# Reading an antibody interface with Sporulation inhibitor A

The starting design is an antibody Fv modelled against Sporulation inhibitor A from Bacillales.

Target: MNYQFHPSPRPSSLELLTDEQLLNIFELAVQAKASPDFIQIIENVLEGRNIPFLKEQLEELSKEVEE

Starting design: VH: QVQLVQSGAEVKKPGASVKVSCKASGYTFALSEMNWVRQAPGQGLEWMGWILPGVGATDYAQKVQGRVTMTADTSTSTAYMDLRSLRSDDTAVYYCARLDLNSSYNAMDVWGQGTTVTVSS VL: DIVMTQTPLSLSVTPGQPASISCKSSQSLLYSLGNTYLYWYLQKPGQPPQLLIYEASNRFSGVPDRFSGSGSGTDFTLKISRVEAEDVGIYYCMQTLQSPFTFGQGTKVEIK

Computed backbone of the complex, before any changes:
């Protein structure tokens, strides 16, 4: 499925965050069960950063919330 | 129902500080910017800055940079705006307004009732 | 800073007649991913501002369809097809493309 990305949240606010803050916002969004669209926007901003092993880090953060 | 309820009116002397509170309910406080906007008597709207409560990130308008501190307490869902070294031209109504990053509006869609701050000698 | 310029600054309208407010930004409000960060607010007497139009042309929830927004880039228009007494107040355009967020000077709409 070719999911059409709708960056309705203002991405420039997310772009101001440090990598650590952005990962923390990702974890909070998963914990709060935020919309899949919002979580995808956060992931897209994260993918624009130079974060080693990003996919693995995001998977770890998602697992911790589901405990 | 999303609500923002602000602290009451303040009368201050020049050189003092004021701290306005904004208590939020009905949404995920940590994931929404809390913006602060002021309006001097008979004047237009002036954006002061925002805080993202979940991570404590802030962005301040240059005009108030150095005199303002925005904080948030996620345990009480309350945002604070502390303005220091007050001058008479800081006399205004101060509004909090949320910008929900988890919504399609991408806008300041809910506003507090406003807090009147009067700075006079 | 992005300067937002509204015209007119004051508008006196016979009830039931249309009104039109222009907002011009000093630079394009179009974001590279397609969003246009332009908003319209109404501040009724003694009230906080309320959102009317988000992203240039979309009516916010509960806003009557006599309100419409249009425009792109730097030139935007708010139209009220038939002004009613409850529409009196000050209208602001506002941008959130970049910090600082900035408002137009406001347009006061009165009933004649």

Binder residues carry the prefix VH or VL, and numbering is sequential along each chain. Every structure here is predicted, and every effect on binding is a computed judgement of that structure's interface, not a measurement.

VH covers the helical part of the site. VH L31 rests against target I25, L28 and A29, while VH W50, L52, V55 and D59 spread over target S13, L16, L17, Q21 and I25. In CDR-H3, VH L101 and N102 meet target F38. VH E33 forms a salt bridge with target R10 and a hydrogen bond with target S13, and the aromatic VL Y31, Y37 and F101 lie along the target loop at R10 and P11.

## VH N102D

Predicted binding after VH N102D is better than that of the starting design. Like the asparagine, the aspartate hydrogen-bonds to the backbone and side chain of target S35 and lies against target F38. A carboxylate is a stronger acceptor than an amide, which may suit the serine's backbone NH and hydroxyl. The mutation is carried forward.

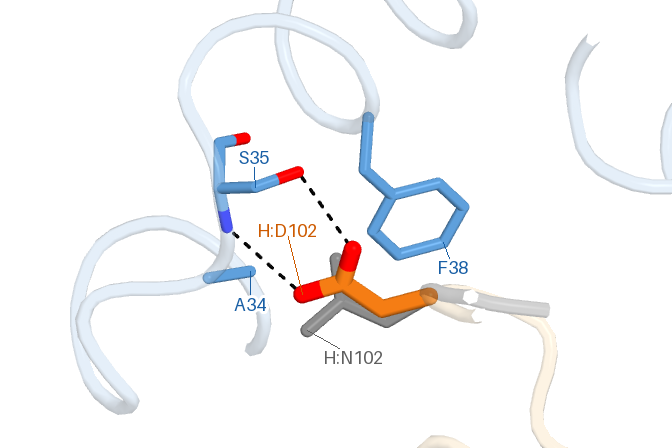
VH N102D beside target A34, S35 and F38, with the old side chain gray, the new one orange and target residues blue. Each close-up shows one of several predicted models, with close polar atoms joined by dashes; the discussion ignores those that don't recur across predictions.

## VL Y31N/F101R

For VL Y31N/F101R, computed affinity is improved. VL 31 gives up target P11, and VL 101 trades contact with target R10 for a hydrogen bond to target S12. The pose shifts: VH E33 loses its salt bridge, VL Y37 bonds to the backbone of target R10, and VH L101 reaches target P11. The gain may reflect this whole rearrangement, and neither mutation can take sole credit. Both are kept.

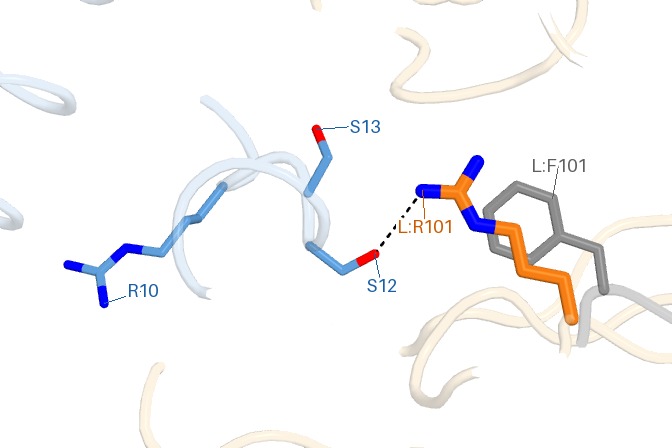
VL F101R with target R10, S12 and S13.

## VH L101F

Introduced into the binder, VH L101F leaves predicted affinity about the same. Leucine already touches target P11 and F38. Phenylalanine adds target L14, but neighbouring VH D102 loses contact with target F38, so gain and loss may cancel. Leucine stays.

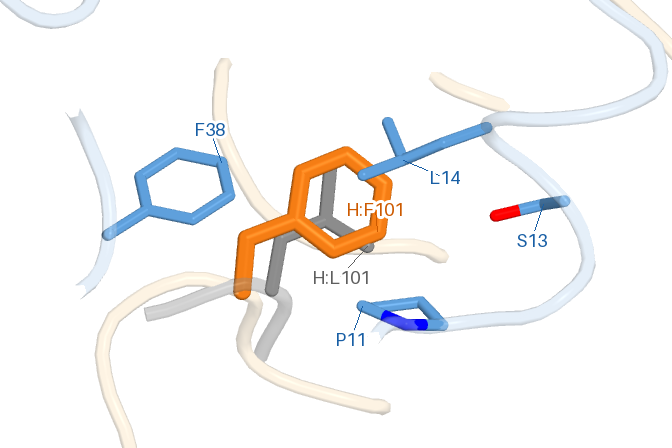
VH L101F among target P11, S13, L14 and F38.

## VH L52I

Following VH L52I, the binder is predicted to bind more strongly. In CDR-H2, leucine touches target L17 and I25, whereas isoleucine keeps only L17, so the contacts do not explain the gain. Branching nearer the backbone may simply fit this space better. Isoleucine joins the best design so far.

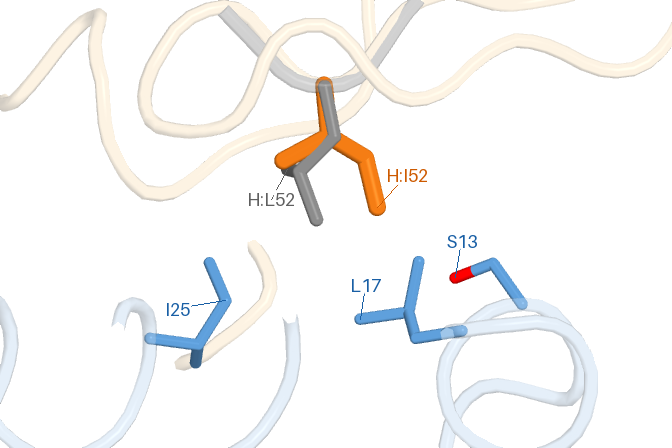
VH L52I near target S13, L17 and I25.

## VH I52F

As a result of VH I52F, modelled affinity falls sharply. The ring reaches target L14 and I25 as well as L17, while nearby VH V55 loses target N24. The likely problem is bulk that keeps the loop from settling against the target, a reminder that more contact need not mean a better fit. Isoleucine stays.

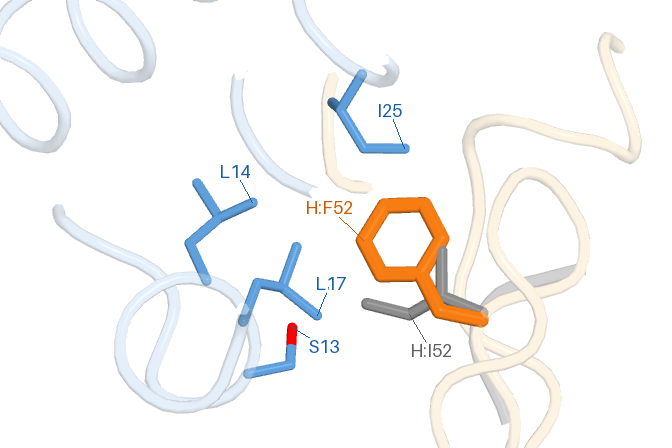
VH I52F with target S13, L14, L17 and I25.

## VH D102W

Predicted binding after VH D102W is worse than that of the best design so far. Tryptophan lies across target A32, A34 and F38 but forfeits the aspartate's hydrogen bonds to target S35. Nonpolar surface seems a poor substitute for that polar pairing, and aspartate is retained.

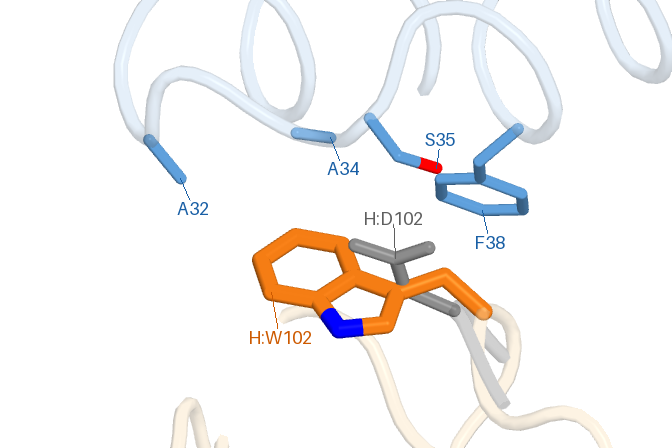
VH D102W beside target A32, A34, S35 and F38.

## VH E33T

For VH E33T, computed affinity is compromised. Glutamate hydrogen-bonds to target S13, which the shorter threonine only grazes. Across the interface, VL Y37 loses its bond to the target R10 backbone, and the VL T96 backbone loses its bond to target S12, although VH N106 gains contact with target R10 and P11. Glutamate's reach may help position this whole stretch, and it stays.

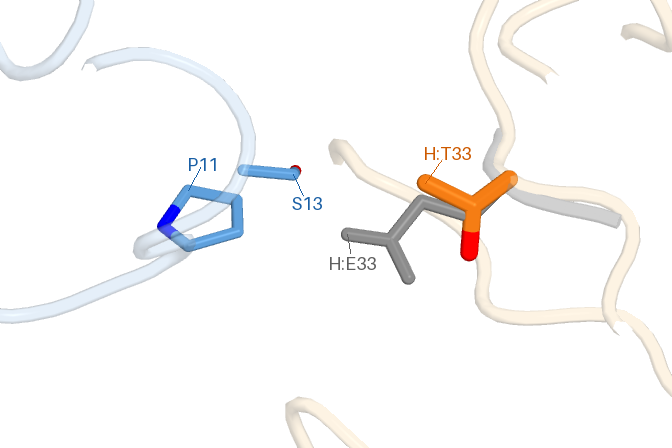
VH E33T near target P11 and S13.

## VH S104F

Placed in CDR-H3, VH S104F gives a predicted affinity that is essentially conserved. Serine only brushes target S8 and P9, and phenylalanine finds no stable partner. A hydrophobic ring presumably offers little with nothing to bury it against. The mutation is not kept.

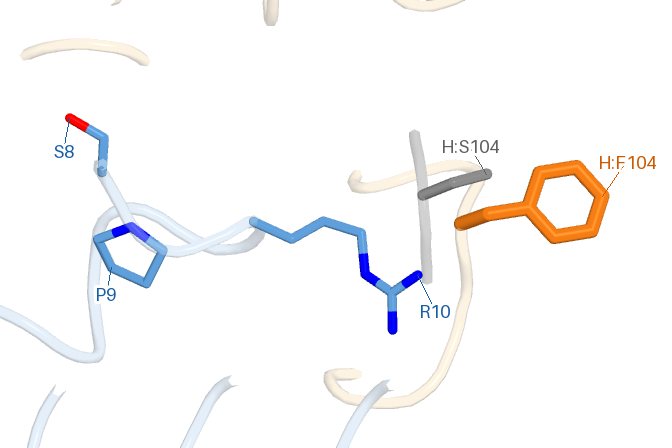
VH S104F with target S8, P9 and R10.

## VH I52N

Following VH I52N, the binder is expected to hold the target more weakly. Isoleucine's packing against target L17 gives way to glancing contact with L17 and I25, and VH L31 loses target I25. Asparagine is close to isoleucine in size, so its polarity is the likely mismatch with this hydrophobic patch. The variant is set aside.

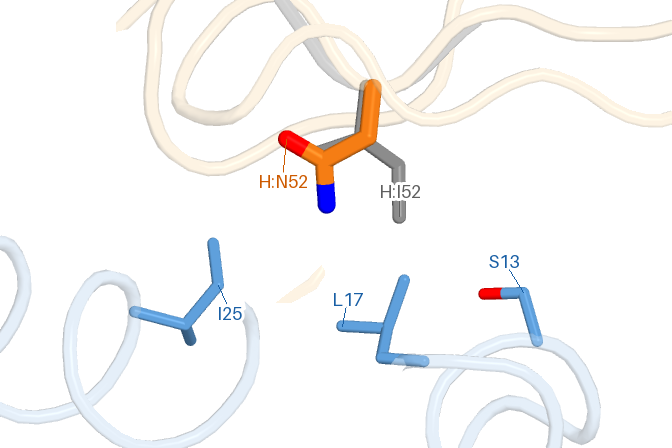
VH I52N beside target S13, L17 and I25.

## VH E33Q/D59H

As a result of VH E33Q/D59H, predicted affinity drops steeply. Locally little changes: glutamine still bonds to target S13, though with less packing, and histidine touches target L16 as aspartate does. Farther off, VH L101 loses target P11, VL E55 loses target P9, and VL Y37 loses its bond to the target R10 backbone. Removing both negative charges may unsettle the target's arginine-bearing loop, but the two effects cannot be separated. Neither mutation is kept.

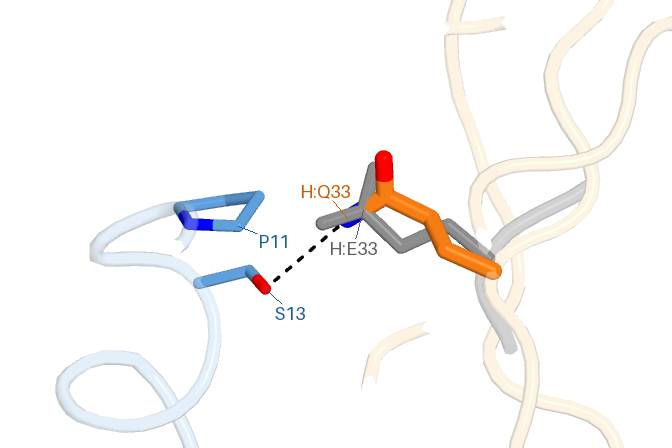
VH E33Q with target P11 and S13.

## VH T28I

Modelled binding after VH T28I is on par with that of the best design so far. Both side chains merely skim target A32, suggesting that this CDR-H1 position is too peripheral for added hydrophobicity to matter. Threonine stays.

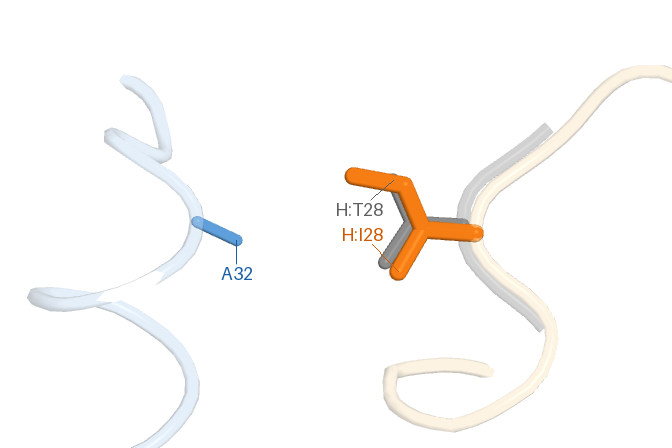
VH T28I near target A32.

## VH N106D

For VH N106D, computed affinity is effectively unaltered. Asparagine rests against target P9, while aspartate touches target P11 and bonds to the backbone of target S12. VL R101's bond to S12, which comes and goes between models, is present, but VH D102 packs less closely with target S35. The exchange appears even, and asparagine stays.

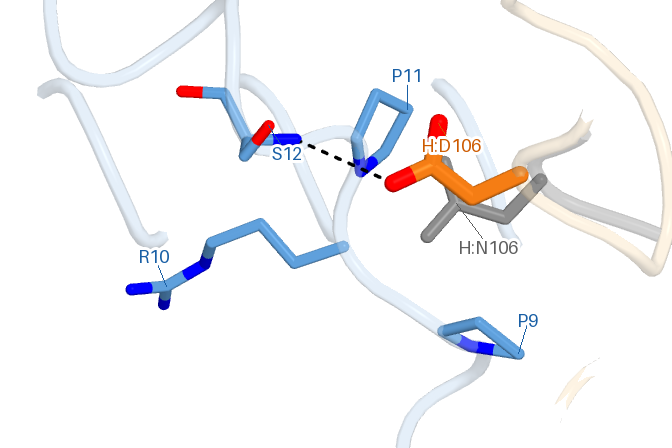
VH N106D along target P9, R10, P11 and S12.

## VH I52L/L101D

Introduced together, VH I52L/L101D give a lower predicted affinity. Leucine at VH 52 regains target I25. Aspartate at VH 101 loses target P11 and scarcely reaches F38, and adjacent VH D102 loses target A34 and its hydrogen bonds to S35. A charge facing nonpolar rings plausibly disturbs CDR-H3, but VH I52L also undoes a favourable mutation, so both may contribute. Neither is kept.

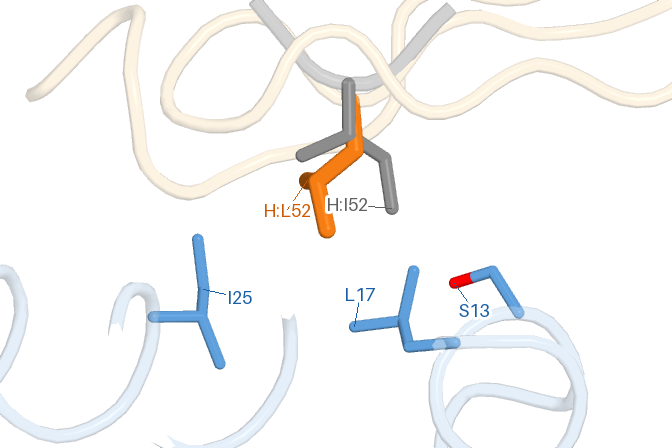
VH I52L with target S13, L17 and I25.

## VH A57F/VL R101K

Following VH A57F/VL R101K, the binder is predicted to bind far more weakly. Alanine hardly meets the target, whereas phenylalanine presses against target L16, L17 and Q21. Meanwhile VH D59 loses target L16, VH V55 loses target N24, and VH E33 packs less against target S13. Lysine lacks even the arginine's light contact with target S12 and S13. Crowding in CDR-H2, the lost arginine or both could be responsible, and the variant is dropped.

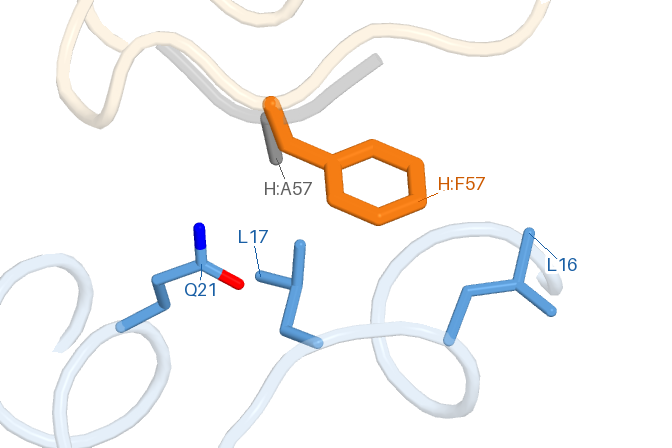
VH A57F beside target L16, L17 and Q21.

## VH N106H

With VH N106H, modelled affinity holds. Where asparagine touches target P9, histidine lies along P9, R10 and P11 and bonds to the backbone of P9 and R10. As with aspartate here, VH D102 loses packing against target S35, which may offset the new contacts. Asparagine again stays.

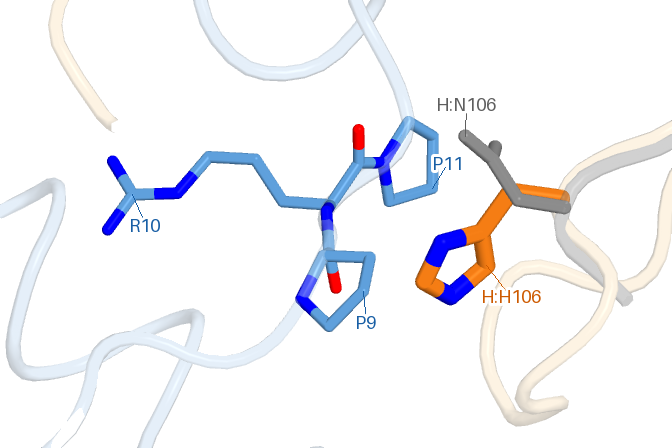
VH N106H along target P9, R10 and P11.

## VL N35D

Predicted binding after VL N35D is better than that of the best design so far. This CDR-L1 residue keeps its contact with target P9 and adds a hydrogen bond to the backbone of target R10, while VL Y37 gains contact with target S12. The carboxylate probably offers the backbone NH a better acceptor without extra bulk, and its charge may suit the nearby arginine. The mutation is carried forward.

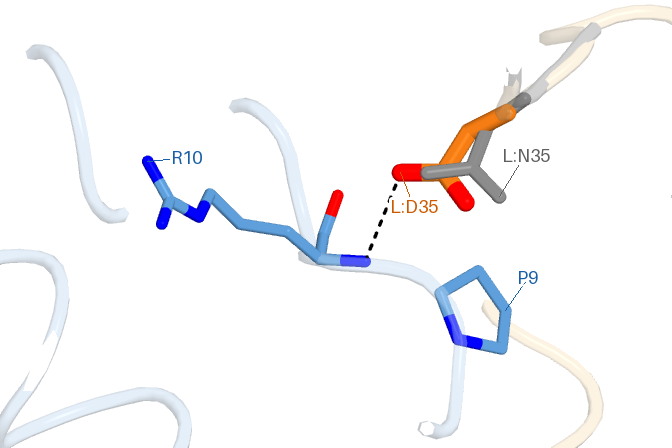
VL N35D beside target P9 and R10.

## VH L31F

For VH L31F, computed affinity is reduced. Leucine covers target L28 and A29, and phenylalanine extends to target I25, A32 and F38 as well. However, VH D102 loses packing against target A34 and S35, suggesting that the ring intrudes where CDR-H3 needs to sit. Leucine stays.

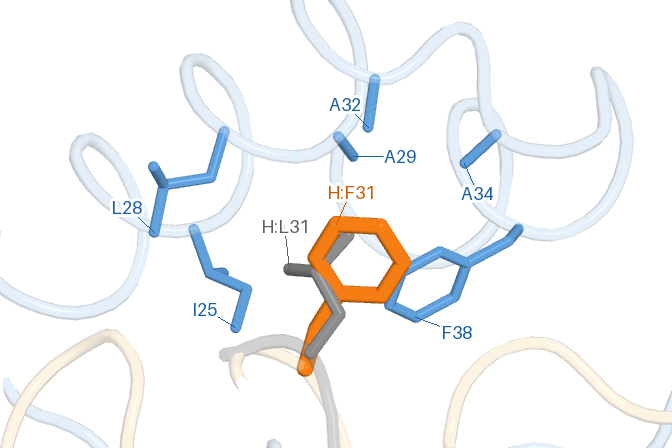
VH L31F among target I25, L28, A29, A32, A34 and F38.

## The final design and what the target wants

The best design overall carries VH L52I/N102D and VL Y31N/N35D/F101R. Its interface is modelled with confidence, and its predicted binding is far better than that of the start.

Final design: VH: QVQLVQSGAEVKKPGASVKVSCKASGYTFALSEMNWVRQAPGQGLEWMGWIIPGVGATDYAQKVQGRVTMTADTSTSTAYMDLRSLRSDDTAVYYCARLDLDSSYNAMDVWGQGTTVTVSS VL: DIVMTQTPLSLSVTPGQPASISCKSSQSLLNSLGDTYLYWYLQKPGQPPQLLIYEASNRFSGVPDRFSGSGSGTDFTLKISRVEAEDVGIYYCMQTLQSPRTFGQGTKVEIK

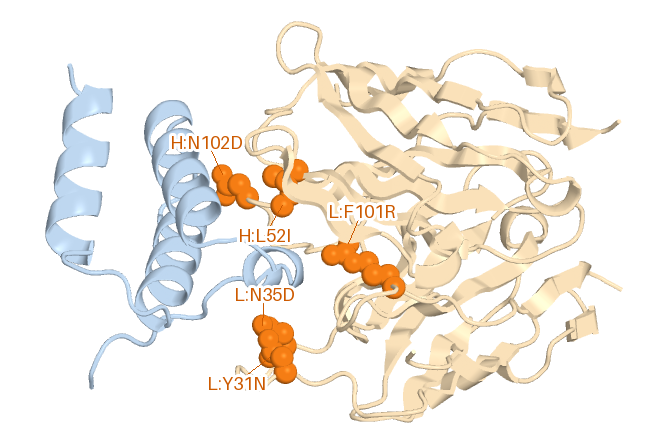
The whole final complex, with the target pale blue, the binder pale orange and side chains that differ from the start as orange spheres.

Over the target's hydrophobic surface, the predictions favour medium-sized aliphatic side chains: leucine at VH 31 against target L28 and A29, isoleucine at VH 52 against target L17, and leucine at VH 101 against target P11 and F38, where phenylalanine is also tolerated. VH W50 and V55 complete this surface, though neither is varied.

At the target's serines and exposed loop backbone, they favour acidic hydrogen-bond acceptors: VH D102 for target S35, VH E33 for target S13 and VL D35 for the target R10 backbone. VL R101, near target S12, is favoured in combination with VL N31. The mutations tried at VH 28, 104 and 106 make little predicted difference.

The predictions argue against large aromatic rings at VH 31, 52 and 102, a polar residue at VH 52 and a short one at VH 33. They also disfavour VH E33Q/D59H, VH I52L/L101D and VH A57F/VL R101K, each judged as a pair. Overall, they reward a close fit that preserves neighbouring interactions more than a large side chain that touches more of the target.